Substitutions in a nanobody against a Mucorineae MPN domain-containing protein

The target is an MPN domain-containing protein from Mucorineae, or possibly one domain of it: MVQNNTIGLHAYIIPLLHAAKYPSSEVCGVLLGENTSTGLFVKTAIPFFHHWTAVTPMLEVALKQSDIYAKKNGLSIVGWYHGNARDDDTVLPERAIKVTETIKKNNQDQAIIFLIDNKQFASLEPNKSAITPFVHVDNQWKKIKEPFNNDEVEFSNVDTYSKFRDIFSSAAYDRIYDFDEHIGDISLNWLETSKIVL

The starting nanobody, numbered sequentially along its chain, is: QVQLVESGGGLVQAGGSLRLSCAASGRISSFFAMGWFRQAPGKEREFVAVVKLRRGRTDYAHSVKGRFTISRDNAKNTVYLQMNSLKPEDTAVYYCAVLKDYYDLDDAAYWGQGTQVTVSS

Backbone model:
């Protein structure tokens, strides 16, 4: 039986707002949600970095704080999102795969990856996704070619694309913070991004 | 603007079966799912089963998986819960719900009035 993963509005919107705030940078963070009998409910996201290098000692801190926050809210870390710095770079980086393999081990062997499609995001075509999901099937990370319009990965809200366009047009990306910013100013709330953009 | 009418509850012996029905009046096509929750005396209301309206995928609470089956009749905006191999622990008021985005208690847009299911030992 094929997995059925359901994607909440904020799990789509927050990664894209993060990329919009840092349009020339590699961005990444975690996806929060719940396990279901057939896959994942991916409910929201927490932004981590906009200048991630190969050595990230702060990654462990961000993961731990996110895990504590998730558990307080009845959620788990269920995935990873990544946006490459270059518009034409469509490759899922090995470092994103490695982080997600650890997430998967810690989450009942289930996880999902979102890769931001920079070209599609730049064009912002109606009813087309700016995110490419990857699911783990047969010991491989499988790219989902018809994002969010199939049985494997679908939106919970039919209006997700139009709601994103409305939020994006309001410059909501100026109101989000990531862990990188929080290191420099501990007053910045990087964990409750969904409350800020609503 | 949506009303939910449940039926099919009652008293049944352990090991027996019941079939619950929930008919929705009004437009439900923009909602995520219809499903069933239950509440036993002195306990919190809990998720039982859901069917997603766009593609018909189903999901179940661990405690009922393999014993309960949710299904729907698209033409009548009706969902059914076939409950087999019933246990005394299944005794509860069963509520039908229409869900906006997720299937937890905070996301129900509409609730039915509930139907009592009692499983005797």
């Amino acid at each position: 039986m094929v997995q059925n993963n359901t994607i909440g509005l904020h799990a789509y919107i927050i990664p894209l707002l993060h990329a919009a705030k840092y349009p020339s940078s590699e961005v990444c963070g975690v996806l929060l949600g719940e396990n279901t009998s057939t896959g994942l409910f991916v409910k929201t996201a927490i932004p981590f970095f906009h200048h991630w290098t190969a050595v990230t000692p702060m990654l462990e801190v961000a993961l731990k704080q996110s895990d504590i926050y998730a558990k307080k809210n009845g959620l788990s870390i269920v995935g990873w999102y990544h946006g490459n710095a270059r518009d034409d770079d469509t490759v899922l980086p090995e470092r994103a795969i490695k982080v997600t393999e650890t997430i998967k081990k810690n989450n009942q062997d289930q996880a999902i990856i979102f890769l931001i499609d920079n070209k599609q995001f730049a064009s912002l075509e109606p009813n087309k996704s700016a995110i490419t999901p990857f699911v783990h099937v047969d010991n491989q990370w499988k790219k989902i070619k018809e994002p969010f319009n199939n049985d494997e990965v679908e939106f919970s809200n039919v209006d997700t694309y139009s709601k994103f366009r409305d939020i994006f047009s309001s410059a909501a990306y100026d109101r989000i913070y990531d862990f990188d910013e929080h290191i420099g100013d501990i007053s910045l709330n990087w964990l409750e991004t969904s409350k800020i953009v609503l | 603007q949506v009303q939910l009418v449940e039926s099919g509850g009652g008293l049944v012996q352990a090991g027996g079966s019941l079939r619950l029905s929930c008919a929705a009046s009004g437009r439900i096509s923009s909602f995520f799912a219809m499903g069933w929750f239950r509440q036993a005396p002195g306990k919190e209301r809990e998720f039982v089963a859901v069917v997603k309206l766009r593609r018909g995928r189903t999901d179940y609470a661990h405690s009922v998986k393999g014993r309960f089956t949710i299904s729907r009749d698209n033409a009548k905006n009706t969902v059914y819960l076939q409950m087999n191999s019933l246990k005394p622990e299944d005794t509860a008021v069963y509520y039908c719900a229409v869900l906006k985005d997720y299937y937890d208690l905070d996301d129900a847009a509409y609730w039915g009035q509930g139907t009592q299911v009692t499983v005797s030992s």

All structures and binding effects described here are predicted by computation, and none is measured experimentally.

1. F32M in the nanobody's CDR1, with R55Y and R57H in CDR2, is predicted to impair binding. In the starting design, Phe32 rests against target Thr6, Phe41 and Ser156, while Arg55 and Arg57 form salt bridges with target Glu154 and Asp151, respectively. Losing positive charge beside these acids may be costly, but the mutant has no reliable pose to confirm it. The starting design remains the incumbent.

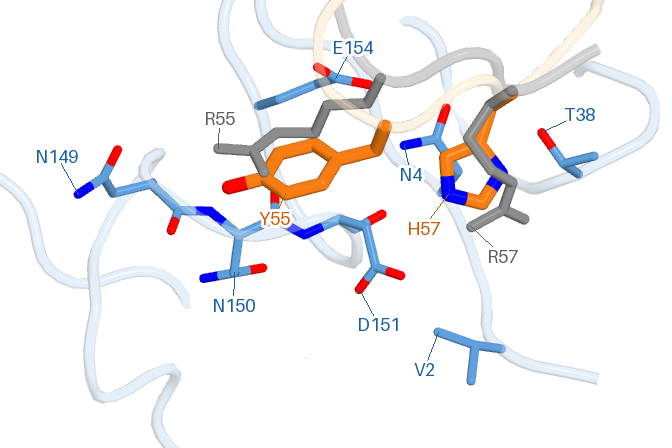
R55Y and R57H near target Asp151 and Glu154, with old side chains gray, new ones orange and target residues blue. In every panel, a dashed line is a polar contact in that particular model; the text goes by what most predictions agree on, which may be fewer bonds.

2. The CDR3 pair K100R and D104Y is computed to be unfavorable. Lys100 only grazes target Ser156, whereas Asp104 pairs with target Lys43 despite the like charge of nearby Glu34. Tyrosine cannot keep that salt bridge, and the mutant's placement is too uncertain to show what replaces it.

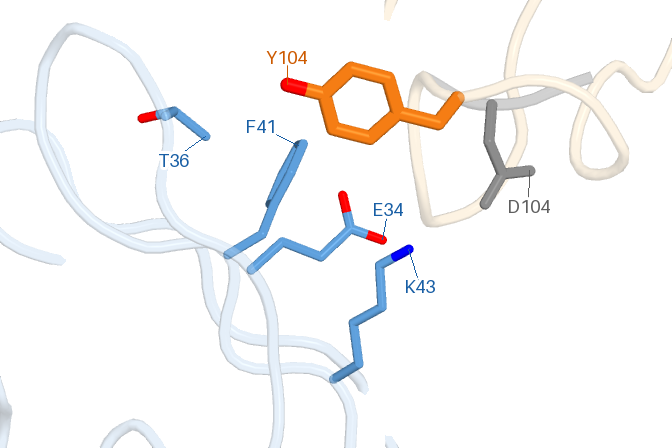
D104Y near target Glu34, Phe41 and Lys43.

3. Combining G56K in CDR2 with D101S and D104Y in CDR3 is predicted to destabilize the complex. Gly56 has no steady partner, but Asp101 hydrogen-bonds to target Ser156 and Asn157. Disturbing it along with the Asp104 salt bridge may explain why no dependable pose emerges.

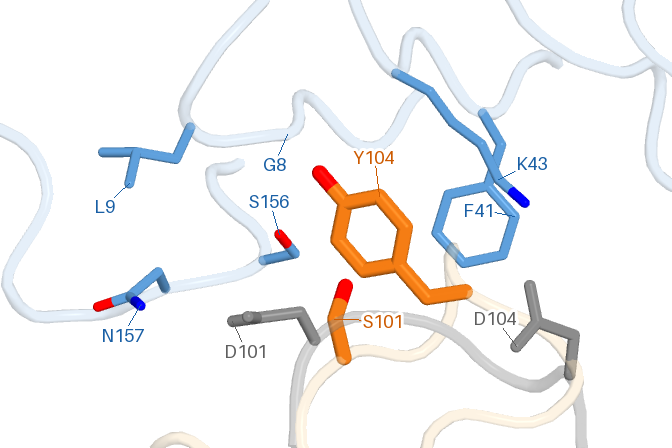
D104Y and D101S, overlaid on the earlier pose, near target Lys43, Ser156 and Asn157.

4. R55Y, R57N and D59Q, all in CDR2, are predicted to impair binding. Both salt-bridging arginines again become neutral, as does Asp59, which hydrogen-bonds to target Ser37. The new contacts cannot be assigned with confidence.

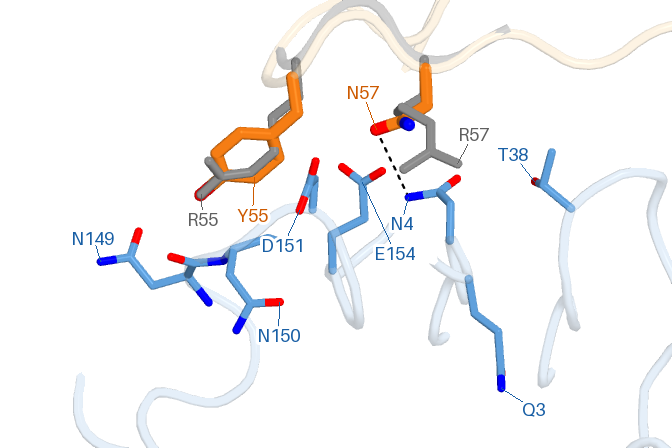
R55Y and R57N near target Asn4, Asp151 and Glu154.

5. R55H with L105D in CDR3 is predicted to improve binding. His55 still lies against target Asn150 and Asp151, but gives up arginine's hydrogen bonds to Asn149 and exchanges the Glu154 salt bridge for a hydrogen bond. Position 105 has no steady contact before or after. The contacts do not explain the gain, though they suggest that position 55 can do without arginine. This mutant becomes the incumbent.

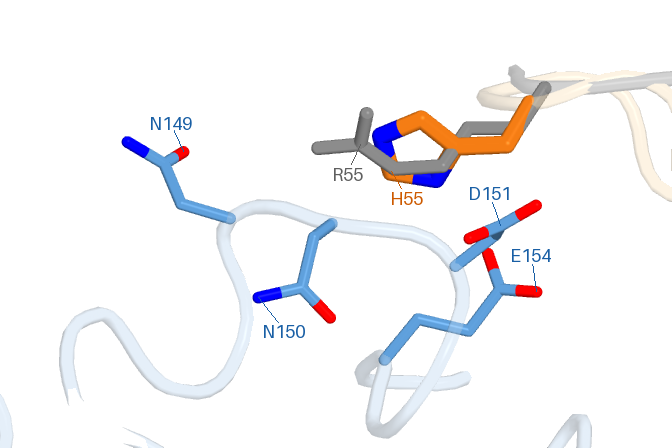
R55H beside target Asn149, Asn150, Asp151 and Glu154.

6. Together, H55Y and T58V in CDR2 are predicted to stabilize the complex. Tyr55 trades histidine's hydrogen bond with target Glu154 for packing, stays against Asn150 and Asp151, and hydrogen-bonds to the backbone of Asn149 and Asn150. Its longer reach plausibly suits this loop, while Val58, like threonine, only brushes target Ser37 and Thr38. Nanobody Arg54 and Tyr60 also gain hydrogen bonds to target Asn149 and Ser37, respectively. Both substitutions carry forward.

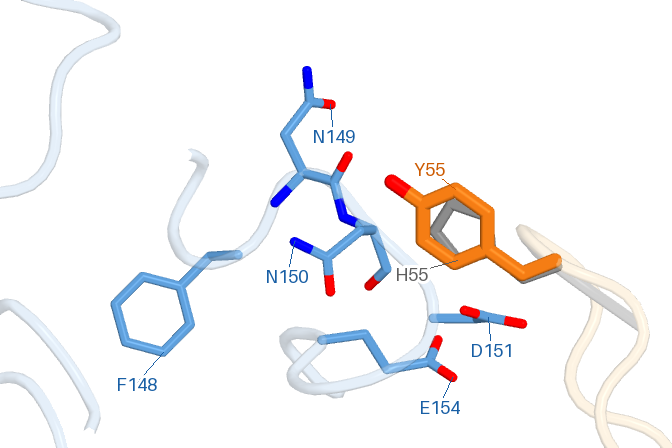
H55Y beside target Asn149, Asn150, Asp151 and Glu154.

7. F32S with D101T is computed to be strongly unfavorable. Serine is probably too small to replace the Phe32 ring against target Thr6 and Phe41, and threonine may disturb the hydrogen bond from Asp101 to target Asn157. Without a trustworthy pose, both explanations remain tentative.

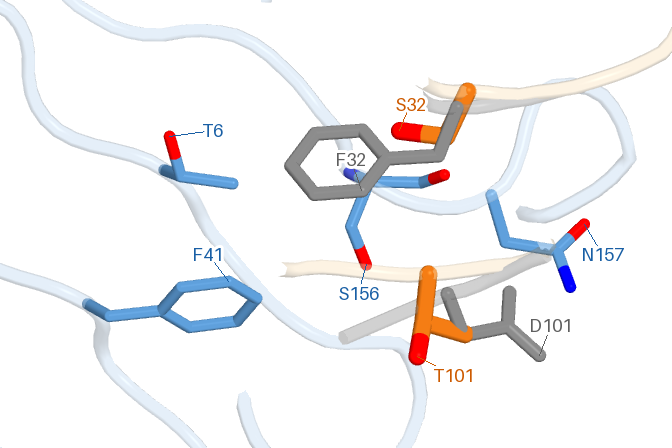
D101T and F32S, overlaid on the earlier pose, near target Thr6, Phe41, Ser156 and Asn157.

8. F32Y, with K52N and D59L in CDR2, is predicted to impair binding severely. In the incumbent, Lys52 hydrogen-bonds to target Asn4 and Thr6, and Asp59 to target Ser37. Asparagine has less reach than lysine, leucine's side chain cannot hydrogen-bond, and tyrosine adds a hydroxyl to an already packed ring. Any of these could matter, as the mutant finds no clear placement.

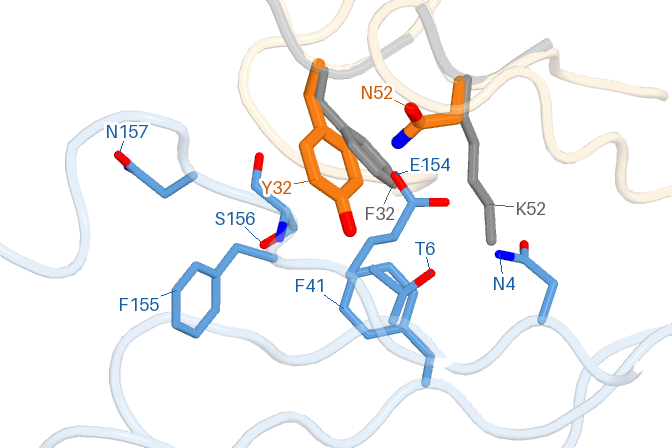
F32Y and K52N, overlaid on the earlier pose, near target Asn4, Thr6, Phe41 and Glu154.

9. Y55R with D104R leaves predicted binding about unchanged. Arg55 recovers its salt bridge with target Glu154. Arg104 pairs with target Glu34, where aspartate faces a like charge, and nanobody Tyr102 gains a hydrogen bond to the same acid. Losses elsewhere may offset these gains: Phe32 leaves target Phe41, and Asp101 loses its hydrogen bonds to target Ser156 and Asn157. The incumbent stays.

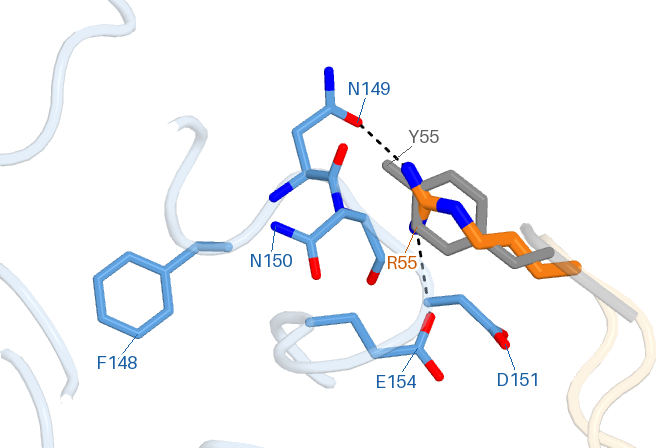
Y55R beside target Asn149, Asp151 and Glu154.

10. Y55R with D104Y is predicted to destabilize the complex greatly, and yields no reliable pose. It differs from mutant 9 only at position 104, so tyrosine fares much worse there than arginine in this background. A plausible reason is that aspartate can pair with target Lys43 and arginine with target Glu34, while a neutral ring forms neither salt bridge.

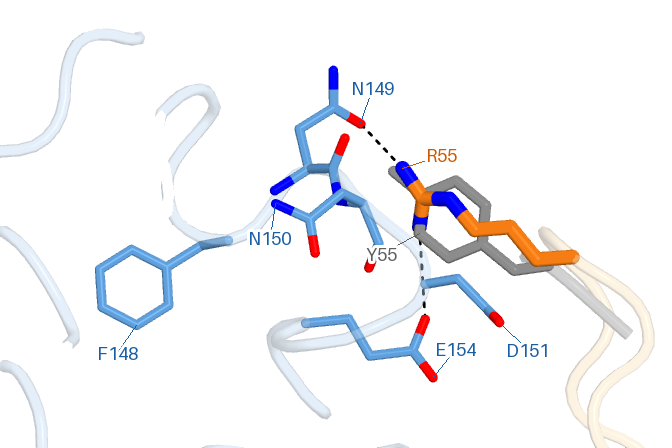
Y55R with target Phe148 through Asp151 and Glu154.

11. R57S, V58H and the CDR3 substitution Y102W are computed to be highly unfavorable. Arg57 reaches the backbone of target Val2 and Gln3 as well as Asp151, a span serine is unlikely to cover. Tryptophan may crowd the place Tyr102 holds against target Phe41 and Lys43, and histidine adds bulk at the marginal position 58. Where the new side chains settle is unresolved.

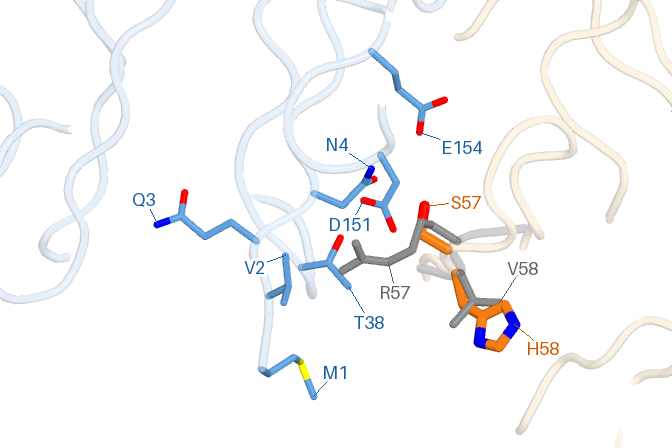
R57S and V58H near target Val2, Gln3, Thr38 and Asp151.

12. F32M, R57H and D105R are predicted to improve binding. The pose shifts, and Met32 lies against target Glu154, Ser156 and Val158, giving up phenylalanine's contacts with Thr6 and Phe41. His57 stays against target Asn4 and replaces the Asp151 salt bridge with a hydrogen bond, while position 105 still lacks a steady partner. Nanobody Lys52 gains a salt bridge to target Glu154, and Lys100 a backbone hydrogen bond to target Val158. These may outweigh the bonds Tyr55 loses to target Asn149 and Asn150. All three substitutions enter the incumbent.

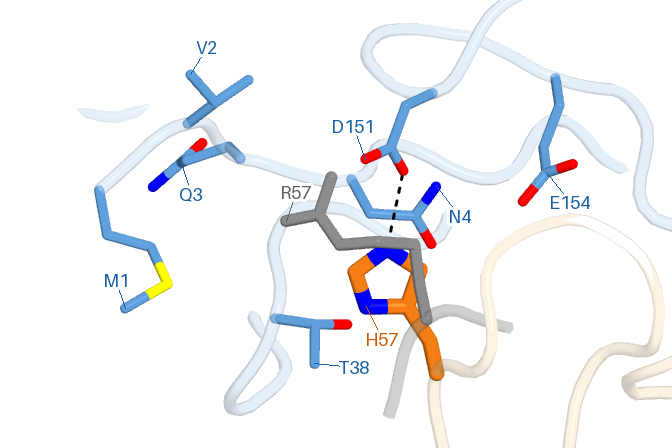
R57H near target Val2, Gln3, Asn4 and Asp151.

13. Y55R, D104R and the CDR3 substitution D107E are predicted to impair binding sharply. Arg55 forms salt bridges with target Asp151 and Glu154, but Met32 and Lys52 stop packing against that glutamate, and Arg54 loses its bond to target Asn149. Unlike in mutant 9, Arg104 finds no acid partner and merely skims target Leu9 and Leu198. Position 107 remains without steady contact. The added salt bridges apparently fail to repay these losses.

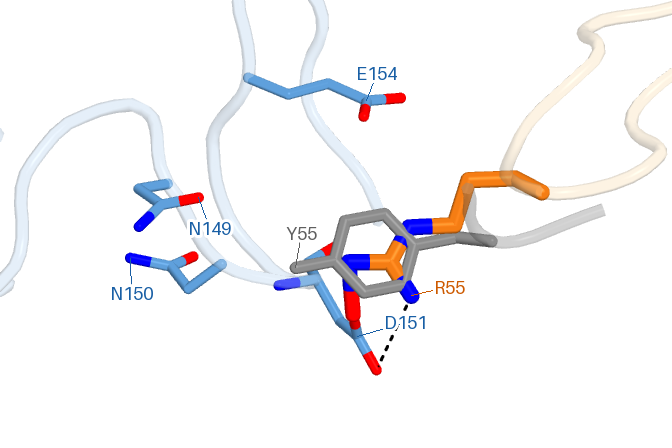
Y55R near target Asn149, Asn150, Asp151 and Glu154.

14. The reversions M32F and Y55R are computed to be strongly unfavorable. The pose moves, with Phe32 returning to target Thr6 and Phe41 and Arg55 pairing with target Asp151. Asp59 gains hydrogen bonds to target Thr36 and Ser37, but Lys52 loses its packing and salt bridge with target Glu154. Positions 32 and 55 also leave that glutamate, which may account for the decline.

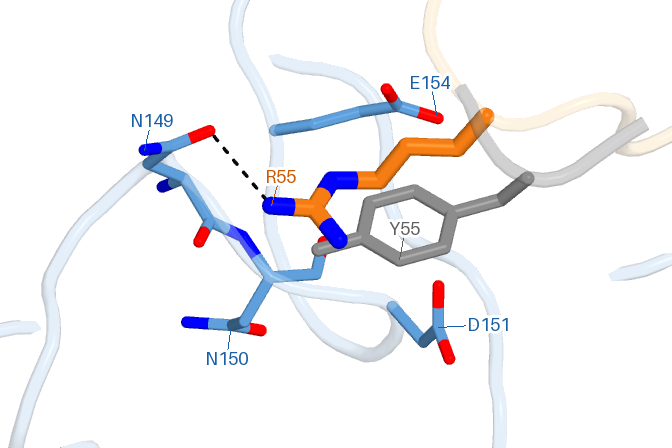
Y55R alongside target Asn149 through Asp151 and Glu154.

15. M32K with Y103D in CDR3 is predicted to destabilize the complex greatly. Lys32 hydrogen-bonds to the backbone of target Phe155 but lacks methionine's contact with Glu154. Asp103 still touches target Phe41 and Ser156, but loses tyrosine's packing against Thr6. Lys52 again loses its salt bridge to target Glu154, and His57 its hydrogen bond to target Asp151. Charge may be poorly suited to one or both of these packing sites.

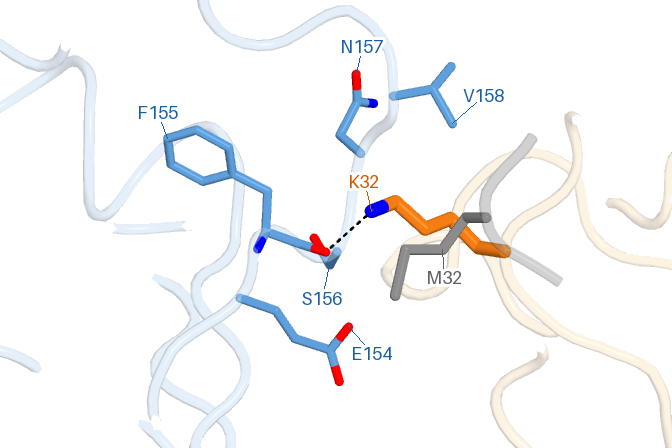
M32K beside target Glu154 through Val158.

The best design is mutant 12, which carries F32M, R55Y, R57H, T58V and L105R and is predicted to bind far better than the start, with a confidently modelled interface: QVQLVESGGGLVQAGGSLRLSCAASGRISSFMAMGWFRQAPGKEREFVAVVKLRYGHVDYAHSVKGRFTISRDNAKNTVYLQMNSLKPEDTAVYYCAVLKDYYDRDDAAYWGQGTQVTVSS

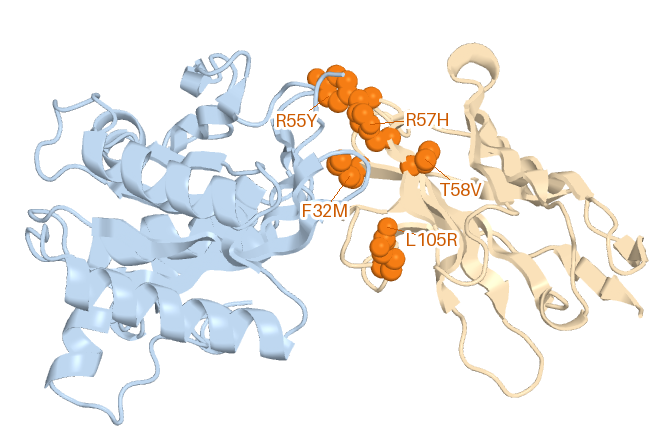
The final complex, with the target pale blue, the nanobody pale orange and side chains that differ from the start as orange spheres.

The predictions favor a binder that surrounds target Glu154, using a flexible nonpolar methionine at 32, a salt-bridging lysine at 52 and an aromatic tyrosine at 55. Beside these, the polar Arg54 and His57 hydrogen-bond to target Asn149 and Asp151. In CDR3, Lys100, Asp101, Tyr102 and Tyr103 hold target Ser156 through Asp159, largely by backbone and side-chain hydrogen bonds. Lys100 also supplies a positive charge for target Asp159, and Tyr103 a ring for target Thr6 and Phe41.

The predictions disfavor combinations that loosen the packing around target Glu154, place serine or lysine at 32, replace Asp101, or put tyrosine at 104. These preferences come from grouped substitutions, and context matters. The best design contains every substitution of the unfavorable mutant 1 and differs from it only by T58V and L105R, whose scant contacts do not explain the reversal.